User: The target is the sulfurtransferase TusE: MLIFEGKEIETDTEGYLKESSQWSEPLAVVIAENEGISLSPEHWEVVRFVRDFYLEFNTSPAIRMLVKAMANKFGEEKGNSRYLYRLFPKGPAKQATKIAGLPKPVKCI

The starting design is a 76-residue minibinder: DDYDSVIIFVYDDKKSGEALLEGMIPREGIREFARMIKAIPDAKVAEVETKNGDYDIDVRNLTAEEIAEEVLRLLQ

Co-folded model of the target and the binder:
């Protein structure tokens, strides 16, 4: 449960939105603050990439797929674990997906 | 900070892409992380990303102390 614009927004115990249709960019900022993250342009690039990934593949990327997909689109300077962990210290795939308002990354990728 | 840190992914099945345990670990935290690895009965391989390269460690038959020593050696 989190508070957004005076409303209670339902989340699971890990902070993932229960209803992804409630997501908005202002809500993403609140989710990120709860994760200890101030969203920079570089953070937004990854968050939007994860949302685009979900639209294309109907699944949230696991860490290895996220690294590979980021490298394919933005090059190895942004498609590597150290870059992503700098932006999302508690786990890039988990944190970026949570901030993107998407379901937890699945085991199969 | 992350200059001397390692990134470790621990897997049962590396092809699944989902780690049982992962983190960016400073040098002084490696022994504790190794103990966490051995607390996971399904852990089979630790992928260790360092400034010097990326390495896989089969953890099934190693103690936590042996894992920590191997990771620290890779940082040298």
């Amino acid at each position: 449960m989190l508070i957004f614009e005076g409303k209670e927004i339902e989340t699971d115990t890990e902070g993932y939105l229960k209803e992804s249709s409630q997501w908005s960019e202002p809500l993403a900022v609140v989710i990120a603050e709860n994760e200890g993250i101030s969203l920079s342009p570089e953070h937004w690039e990854v968050v939007r990439f994860v949302r685009d990934f979900y639209l294309e593949f109907n699944t949230s990327p696991a860490i290895r797929m996220l690294v590979k997909a980021m490298a394919n689109k933005f090059g190895e300077e942004k498609g590597n674990s150290r870059y992503l962990y700098r932006l999302f210290p508690k786990g890039p795939a988990k944190q970026a997906t949570k901030i993107a308002g998407l379901p937890k990354p699945v085991k199969c990728i | 900070d992350d200059y001397d840190s390692v990134i470790i992914f621990v897997y049962d099945d590396k092809k699944s892409g989902e780690a049982l345990l992962e983190g960016m670990i400073p040098r002084e935290g490696i022994r504790e992380f190794a103990r966490m690895i051995k607390a996971i009965p399904d852990a089979k391989v630790a992928e260790v990303e360092t400034k010097n390269g990326d390495y896989d460690i089969d953890v099934r038959n190693l103690t936590a102390e042996e894992i920590a020593e191997e990771v620290l050696r890779l940082l040298q």

Where does it sit on the target?

Reply: It lies against a site that includes TusE's helical residues Ile63, Arg64, Ser81, Arg82 and Tyr85, and its loop residue Lys107. The binder's first strand lays Ile7 and Phe9 on the helices, while Met24 on the second rests on the target's Tyr85. Binder Glu22 hydrogen-bonds to that tyrosine, and Glu47 and Glu49 form salt bridges with TusE's Arg64.

All structures and binding changes here are computed by a model, not measured. Each trial is compared with the reference, the best design so far.

User: What does Tyr3Asp do?

Reply: Predicted binding is essentially unchanged, so the starting design remains the reference. Binder position 3 is in a loop, where neither the ring nor the acid keeps a steady contact with TusE.

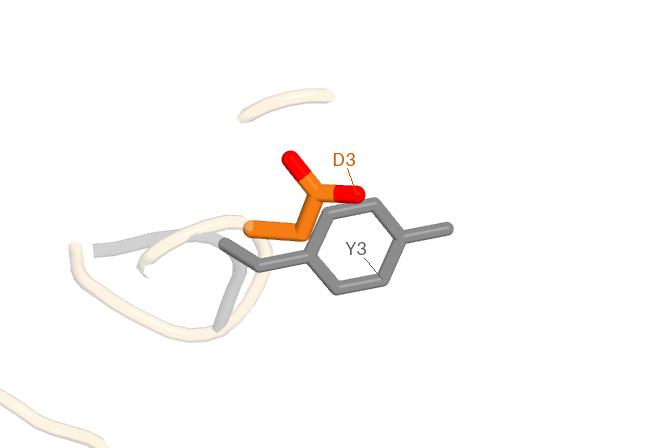
Tyr3Asp, with the old side chain gray and the new one orange; target residues, blue in these close-ups, are too distant to appear here. Each close-up shows one of several predicted models, with close polar atoms joined by dashes; the text goes by what most predictions agree on, which may be fewer bonds.

User: And Glu47Ile, on the third strand?

Reply: It makes no appreciable difference to predicted binding and is not kept. The salt bridge to TusE's Arg64 gives way to a glancing touch. That charge pair seems dispensable, perhaps because binder Glu49 also pairs with the arginine.

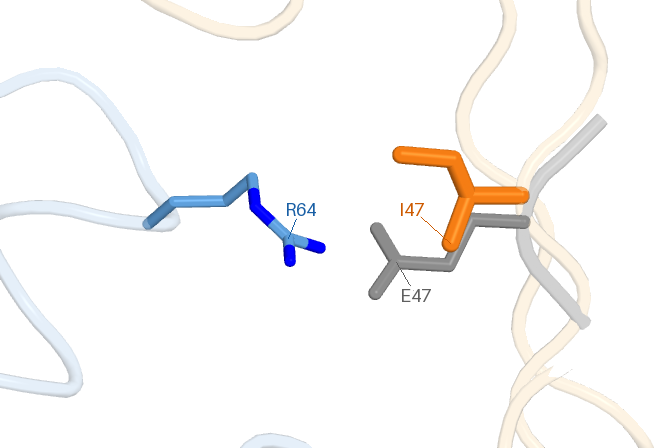
Glu47Ile beside the target's Arg64.

User: What about Asp2Pro, Ser16Asp and Glu22Asp together?

Reply: They bring a predicted gain and form the new reference. Loop positions 2 and 16 have no lasting target contact before or after. On the second strand, Asp22 retains the hydrogen bond to TusE's Tyr85, and the backbone of binder Gly23 adds another. The shorter acid may let the strand settle closer, but the credit cannot be divided among the edits.

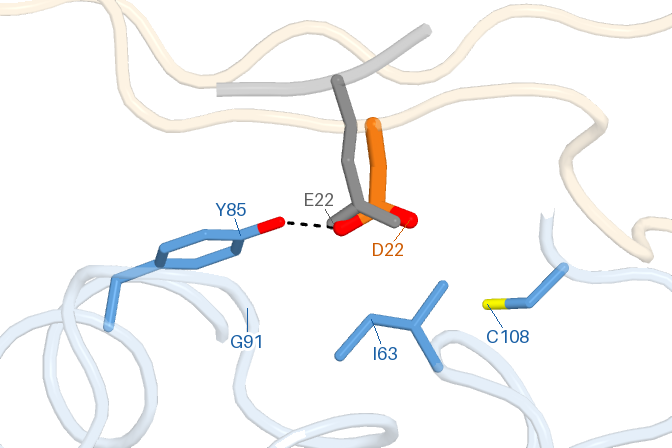
Glu22Asp with target residues Ile63, Tyr85, Gly91 and Cys108.

User: How do Phe9His, Lys14Pro and Gly23Tyr fare?

Reply: The result is a far poorer predicted binder, with no reliable placement on TusE, and the edits are dropped. In the reference, Phe9 packs against the target's Ile63 and Arg64, Gly23 bonds to Tyr85, and loop residue Lys14 has no steady partner. A more polar ring at 9 or added bulk at 23 could be responsible; this trial cannot separate them.

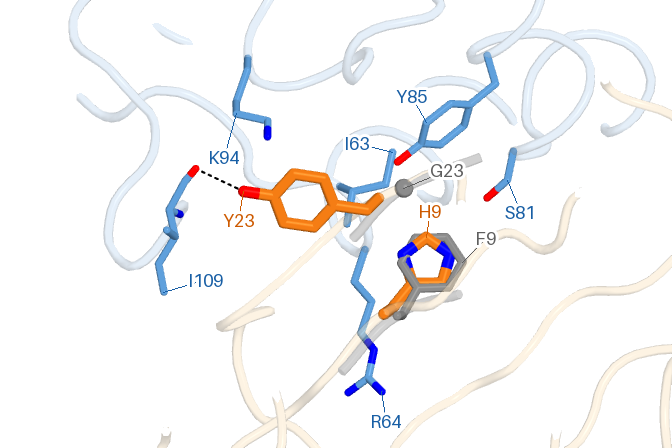
Phe9His and Gly23Tyr among target residues including Ile63, Arg64 and Tyr85.

User: And Tyr3Met with Asp12Glu and Asp22Val?

Reply: A large predicted loss follows, so the reference stands. The model cannot dock this variant with confidence. Of the original residues, Tyr3 has no steady contact and Asp12 only grazes TusE's Lys107 from a loop. Suspicion falls on Asp22, since valine's side chain cannot replace its hydrogen bond to the target's Tyr85.

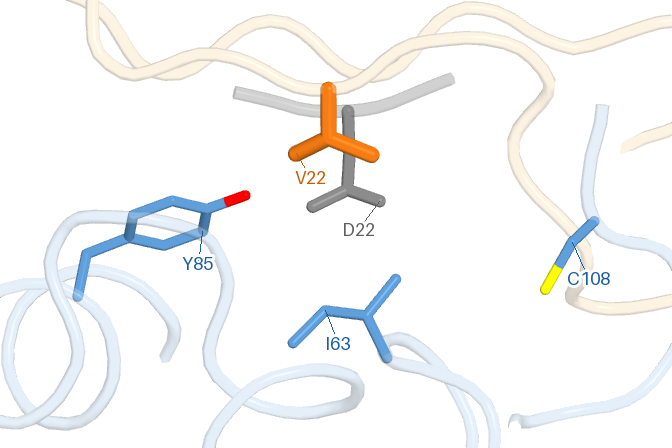
Asp22Val near the target's Ile63, Tyr85 and Cys108.

User: What does Asp22Val do alone?

Reply: It too gives a large predicted loss and is discarded. The binding arrangement is again uncertain, so this edit suffices to do the damage. A branched, nonpolar side chain may fit badly beside TusE's Tyr85, quite apart from the missing hydrogen bond.

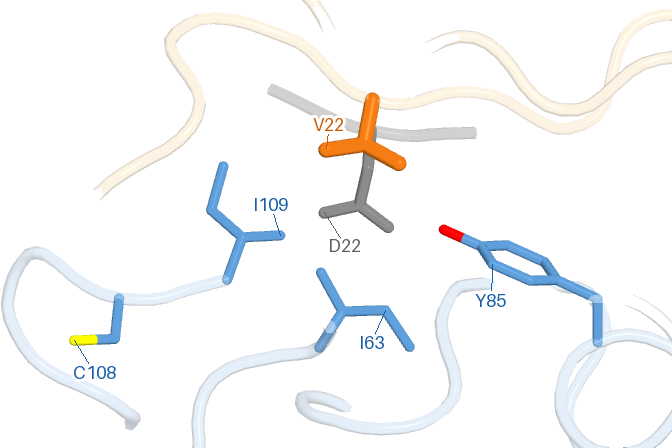
Asp22Val with the target's Ile63, Tyr85, Cys108 and Ile109.

User: What happens with Glu18Leu?

Reply: Predicted binding holds level, and the reference keeps its glutamate. This loop residue trades packing on TusE's Ala62 for packing on Lys107, while binder Glu49 loses a backbone hydrogen bond with the target's Arg82. In this design, a hydrophobic side chain at 18 offers no apparent advantage.

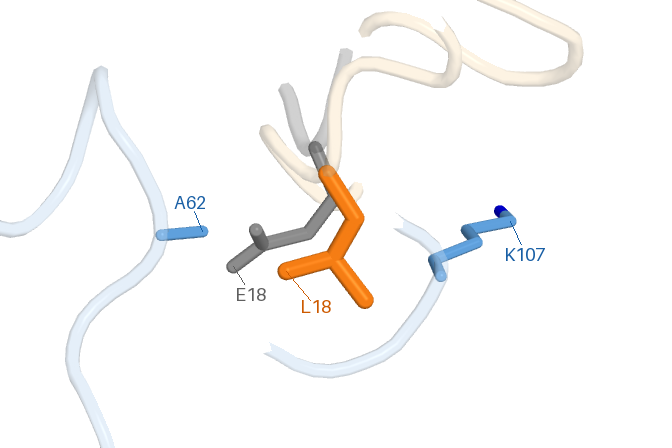
Glu18Leu beside the target's Ala62 and Lys107.

User: How about Phe9Trp?

Reply: That is a poorer predicted binder, and Phe9 stays. Phenylalanine fits against TusE's Ile63 and Arg64, whereas the tryptophan variant has no dependable pose. The larger double ring may not fit the space, so being aromatic is apparently not enough.

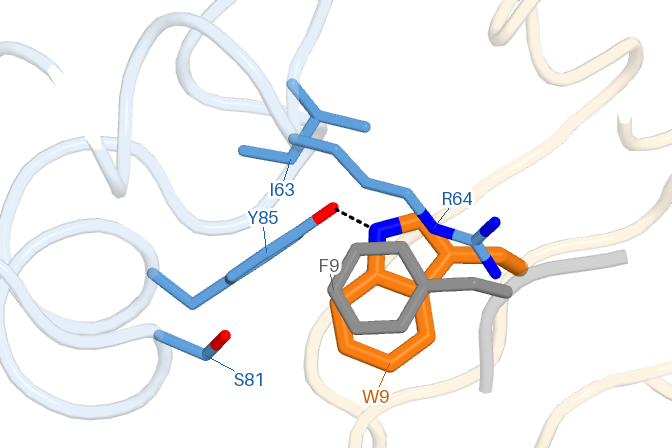
Phe9Trp amid the target's Ile63, Arg64, Ser81 and Tyr85.

User: What of Leu20Phe, Asp22Phe and Gly23Ala?

Reply: Together they cause a large predicted loss and are set aside. In the reference, Leu20 leans on TusE's Lys107, and Asp22 and Gly23 bond to Tyr85; where the variant sits is unclear. Every edit enlarges a second-strand residue, so crowding is plausible, though none can be blamed individually.

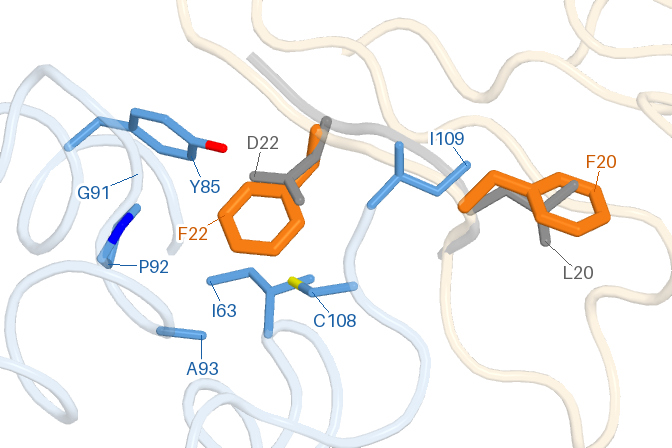
Asp22Phe and Leu20Phe, overlaid on the earlier design's pose, with target residues including Ile63, Tyr85 and Ile109.

User: And Ala19Pro with Asp22Gly?

Reply: This pair makes a better predicted binder, which becomes the reference. Where Ala19 only brushed TusE's Ile63 and Lys107, the loop's new proline packs against Ile63, Arg64 and Ile109. Gly22 lightly touches Tyr85 and Ile109, and binder Phe9 gains packing on Tyr85.

The hydrogen bonds from binder positions 22 and 23 to Tyr85 disappear, as does one from the Ser5 backbone to the target's Arg82. Closer nonpolar packing seems to outweigh them, though neither edit is tested alone.

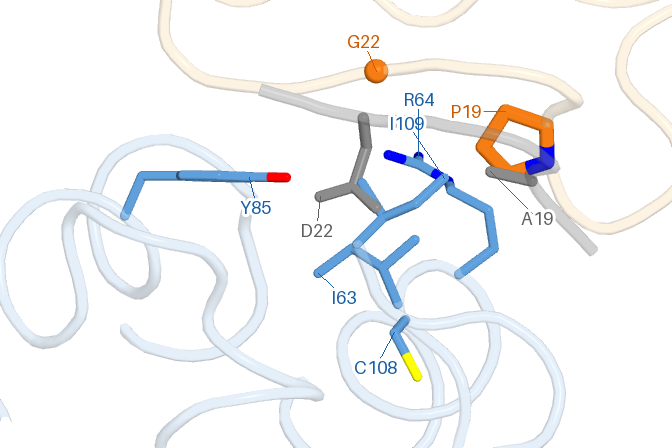
Ala19Pro and Asp22Gly with target residues including Ile63, Arg64, Tyr85 and Ile109.

User: What does Tyr3Asp do on this reference?

Reply: The prediction hardly moves, and the edit is not adopted. Position 3 still has no steady partner. Binder Ser5 recovers its backbone hydrogen bond to TusE's Arg82, without evident benefit.

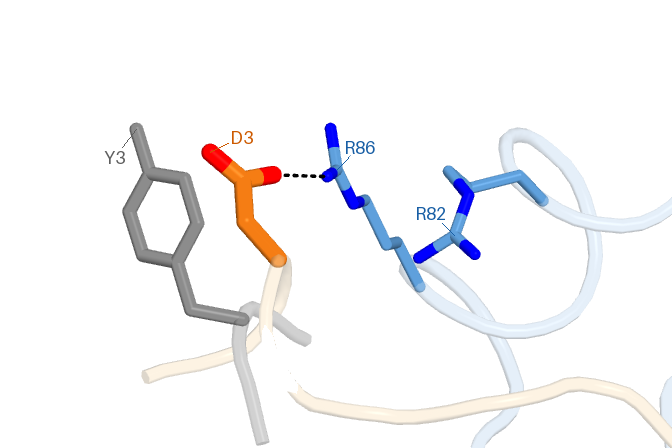
Tyr3Asp near the target's Arg82 and Arg86.

User: And Leu21Asn?

Reply: It yields a predicted gain and joins the reference. Both residues merely skim TusE's Ile109 from the second strand, so the contacts do not explain the result. Asparagine might better suit the backbone shape beside the binder's glycines.

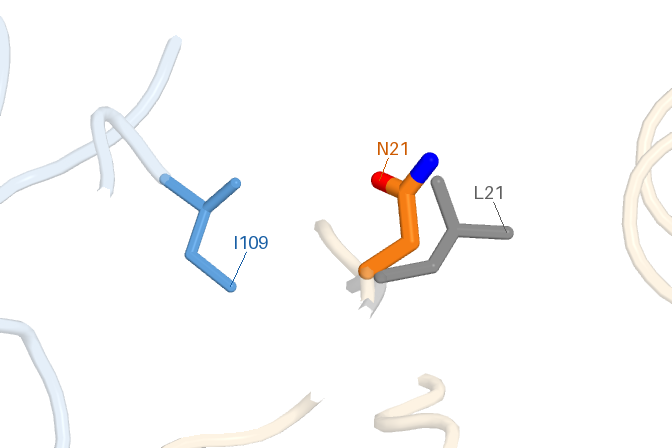
Leu21Asn next to the target's Ile109.

User: How does Tyr11Phe compare?

Reply: It is about even in predicted binding, so Tyr11 remains. Without the hydroxyl, this first-strand ring goes from grazing TusE's Arg64 to packing on it. Either ring appears acceptable there.

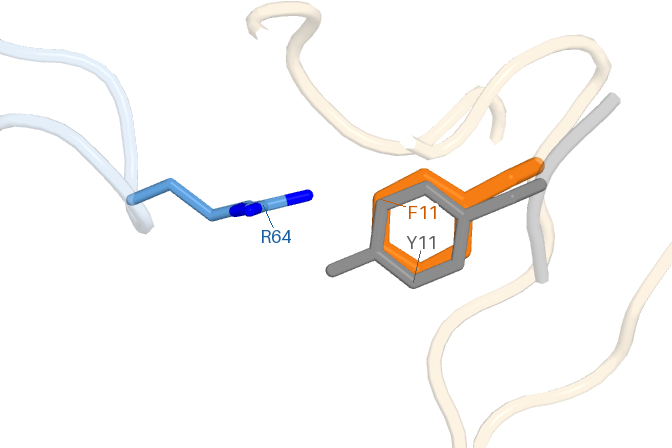
Tyr11Phe beside the target's Arg64.

User: What about Gly23Tyr by itself?

Reply: There is a predicted loss, and glycine is retained. The tyrosine makes only marginal contact with TusE's Tyr85, as glycine did. Elsewhere, binder Ile7 loses its packing on the target's Ser81, while Ser5 regains its bond to Arg82. The added bulk may nudge the binder out of position.

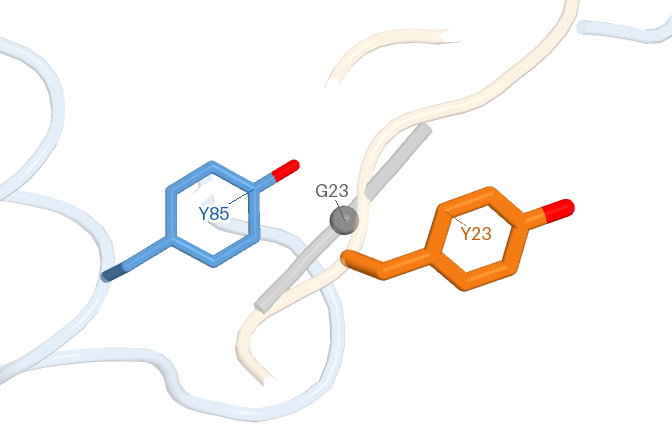
Gly23Tyr beside the target's Tyr85.

User: And Tyr3Asp combined with Val6Pro and Lys14Pro?

Reply: A better predicted binder results, and all three edits carry forward. These loop positions lack steady target contacts before and after, so the interface offers no direct explanation. Prolines restrict backbone motion and might hold the loops in a useful shape. Tyr3Asp was neutral alone, but no edit's share of this gain is established.

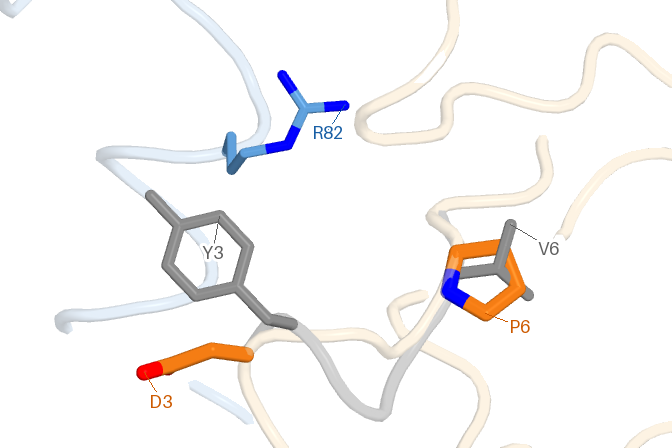
Tyr3Asp and Val6Pro with the target's Arg82.

User: How does Gly23Tyr fare with those in place?

Reply: The predicted loss is large, leaving the reference as it was. Position 23 still scarcely meets TusE's Tyr85. Binder Gly22 gains a backbone hydrogen bond to that residue, but Phe9 comes off the target's Ile109 and Met24 off Pro89. The lost packing probably matters more than the added bond.

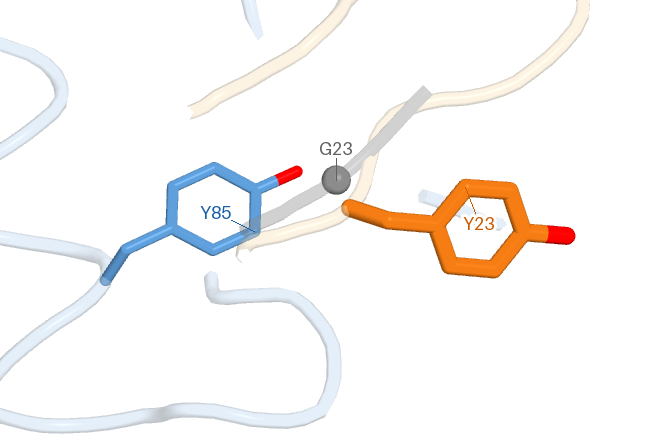
Gly23Tyr and the target's Tyr85.

User: What does Ser5Trp do?

Reply: It produces a predicted gain, making this the reference. Ser5 had no steady contact in the preceding design, whereas Trp5 hydrogen-bonds to TusE's Arg82 through its backbone. Serine has made that bond without a gain, so the bond is an incomplete explanation. The large ring may influence how the loop sits.

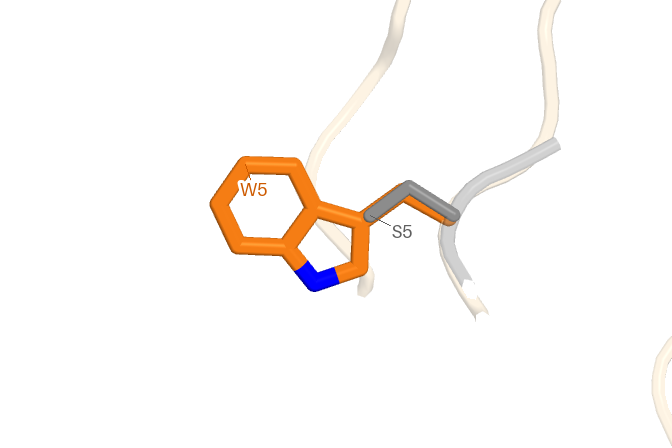
Ser5Trp, with no target residue near enough to be drawn.

User: And Gly22Ala?

Reply: This makes a much poorer predicted binder, so Gly22 stays. Alanine has the same faint contacts with TusE's Tyr85 and Ile109, but binder Phe9 loses its packing on Ile109, while Tyr11 gains a hydrogen bond to the target's Arg64. Even a methyl group may disturb the close fit, or the backbone may now need a shape that favors glycine.

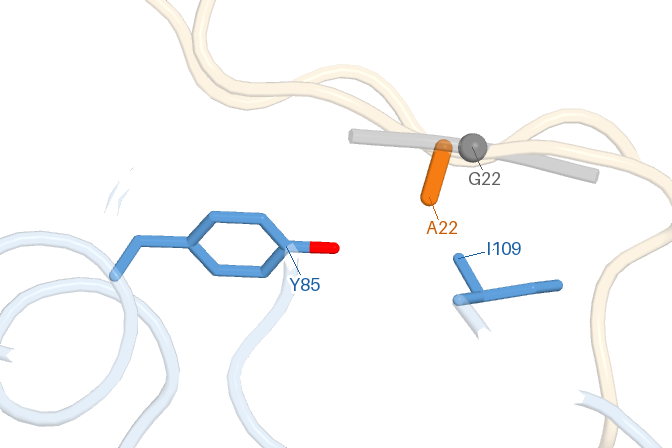
Gly22Ala with the target's Tyr85 and Ile109.

User: What about Gly23Tyr in the design carrying Trp5?

Reply: It brings a large predicted loss and is not kept. The tyrosine now packs on TusE's Lys90. Binder Tyr11 bonds to the target's Arg64, and Asp12 and Glu18 make polar contacts with Lys107. However, Phe9 loses Ser81 and Ile109, and Pro19 also loses Ile109. As in the other trials of this edit alone, added contacts apparently cannot repay disrupted packing.

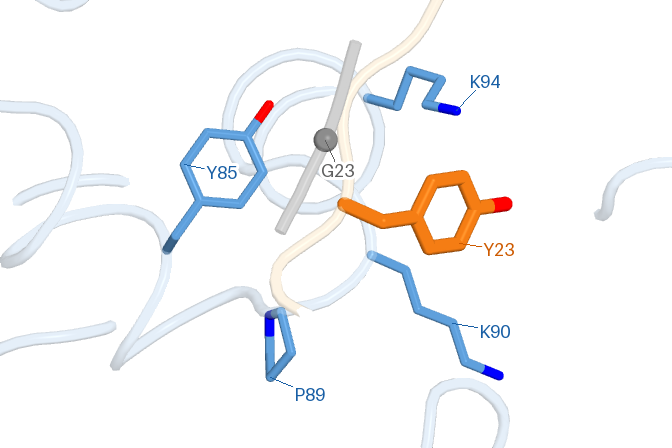
Gly23Tyr among the target's Tyr85, Pro89, Lys90 and Lys94.

User: Which design is best overall?

Reply: The reference established by Ser5Trp is a far better predicted binder than the start, with a confidently modelled interface. It carries Asp2Pro, Tyr3Asp, Ser5Trp, Val6Pro, Lys14Pro, Ser16Asp, Ala19Pro, Leu21Asn and Glu22Gly.

Its sequence is: DPDDWPIIFVYDDPKDGEPLNGGMIPREGIREFARMIKAIPDAKVAEVETKNGDYDIDVRNLTAEEIAEEVLRLLQ

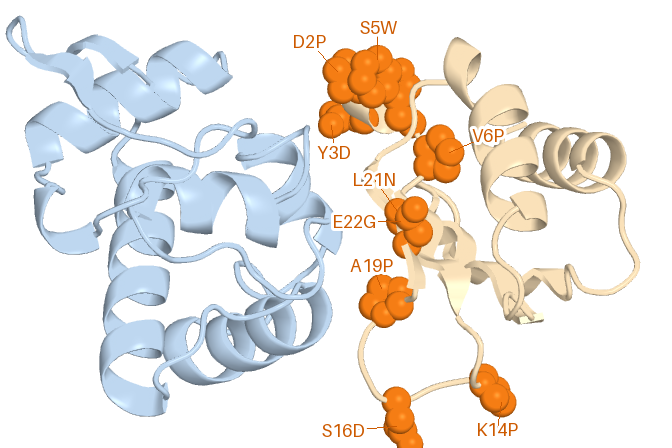
The final complex, with TusE pale blue, the binder pale orange and side chains that differ from the start as orange spheres.

User: So what does this target want from a binder?

Reply: The predictions favor close, largely nonpolar packing around TusE's Ile63, Tyr85 and Ile109. Binder Phe9 reaches all of these plus Ser81, and Pro19 fits against Ile63, Arg64 and Ile109. The hydrophobic Ile7 covers Ser81, Arg82 and Tyr85, and Met24 lies on Tyr85 and Pro89, although neither was varied.

Polar contacts complete the modelled interface. Binder Glu18 hydrogen-bonds to the backbone of the target's Ile63, Arg64 and Met65, though leucine was tolerated in an earlier design, and the Trp5 backbone bonds to Arg82. Asparagine is favored over leucine at binder position 21, and glycines suit 22 and 23 in the final design.

The predictions argue against tryptophan at 9, valine or alanine at 22 and tyrosine at 23, and against gaining hydrogen bonds or salt bridges at the expense of the central packing.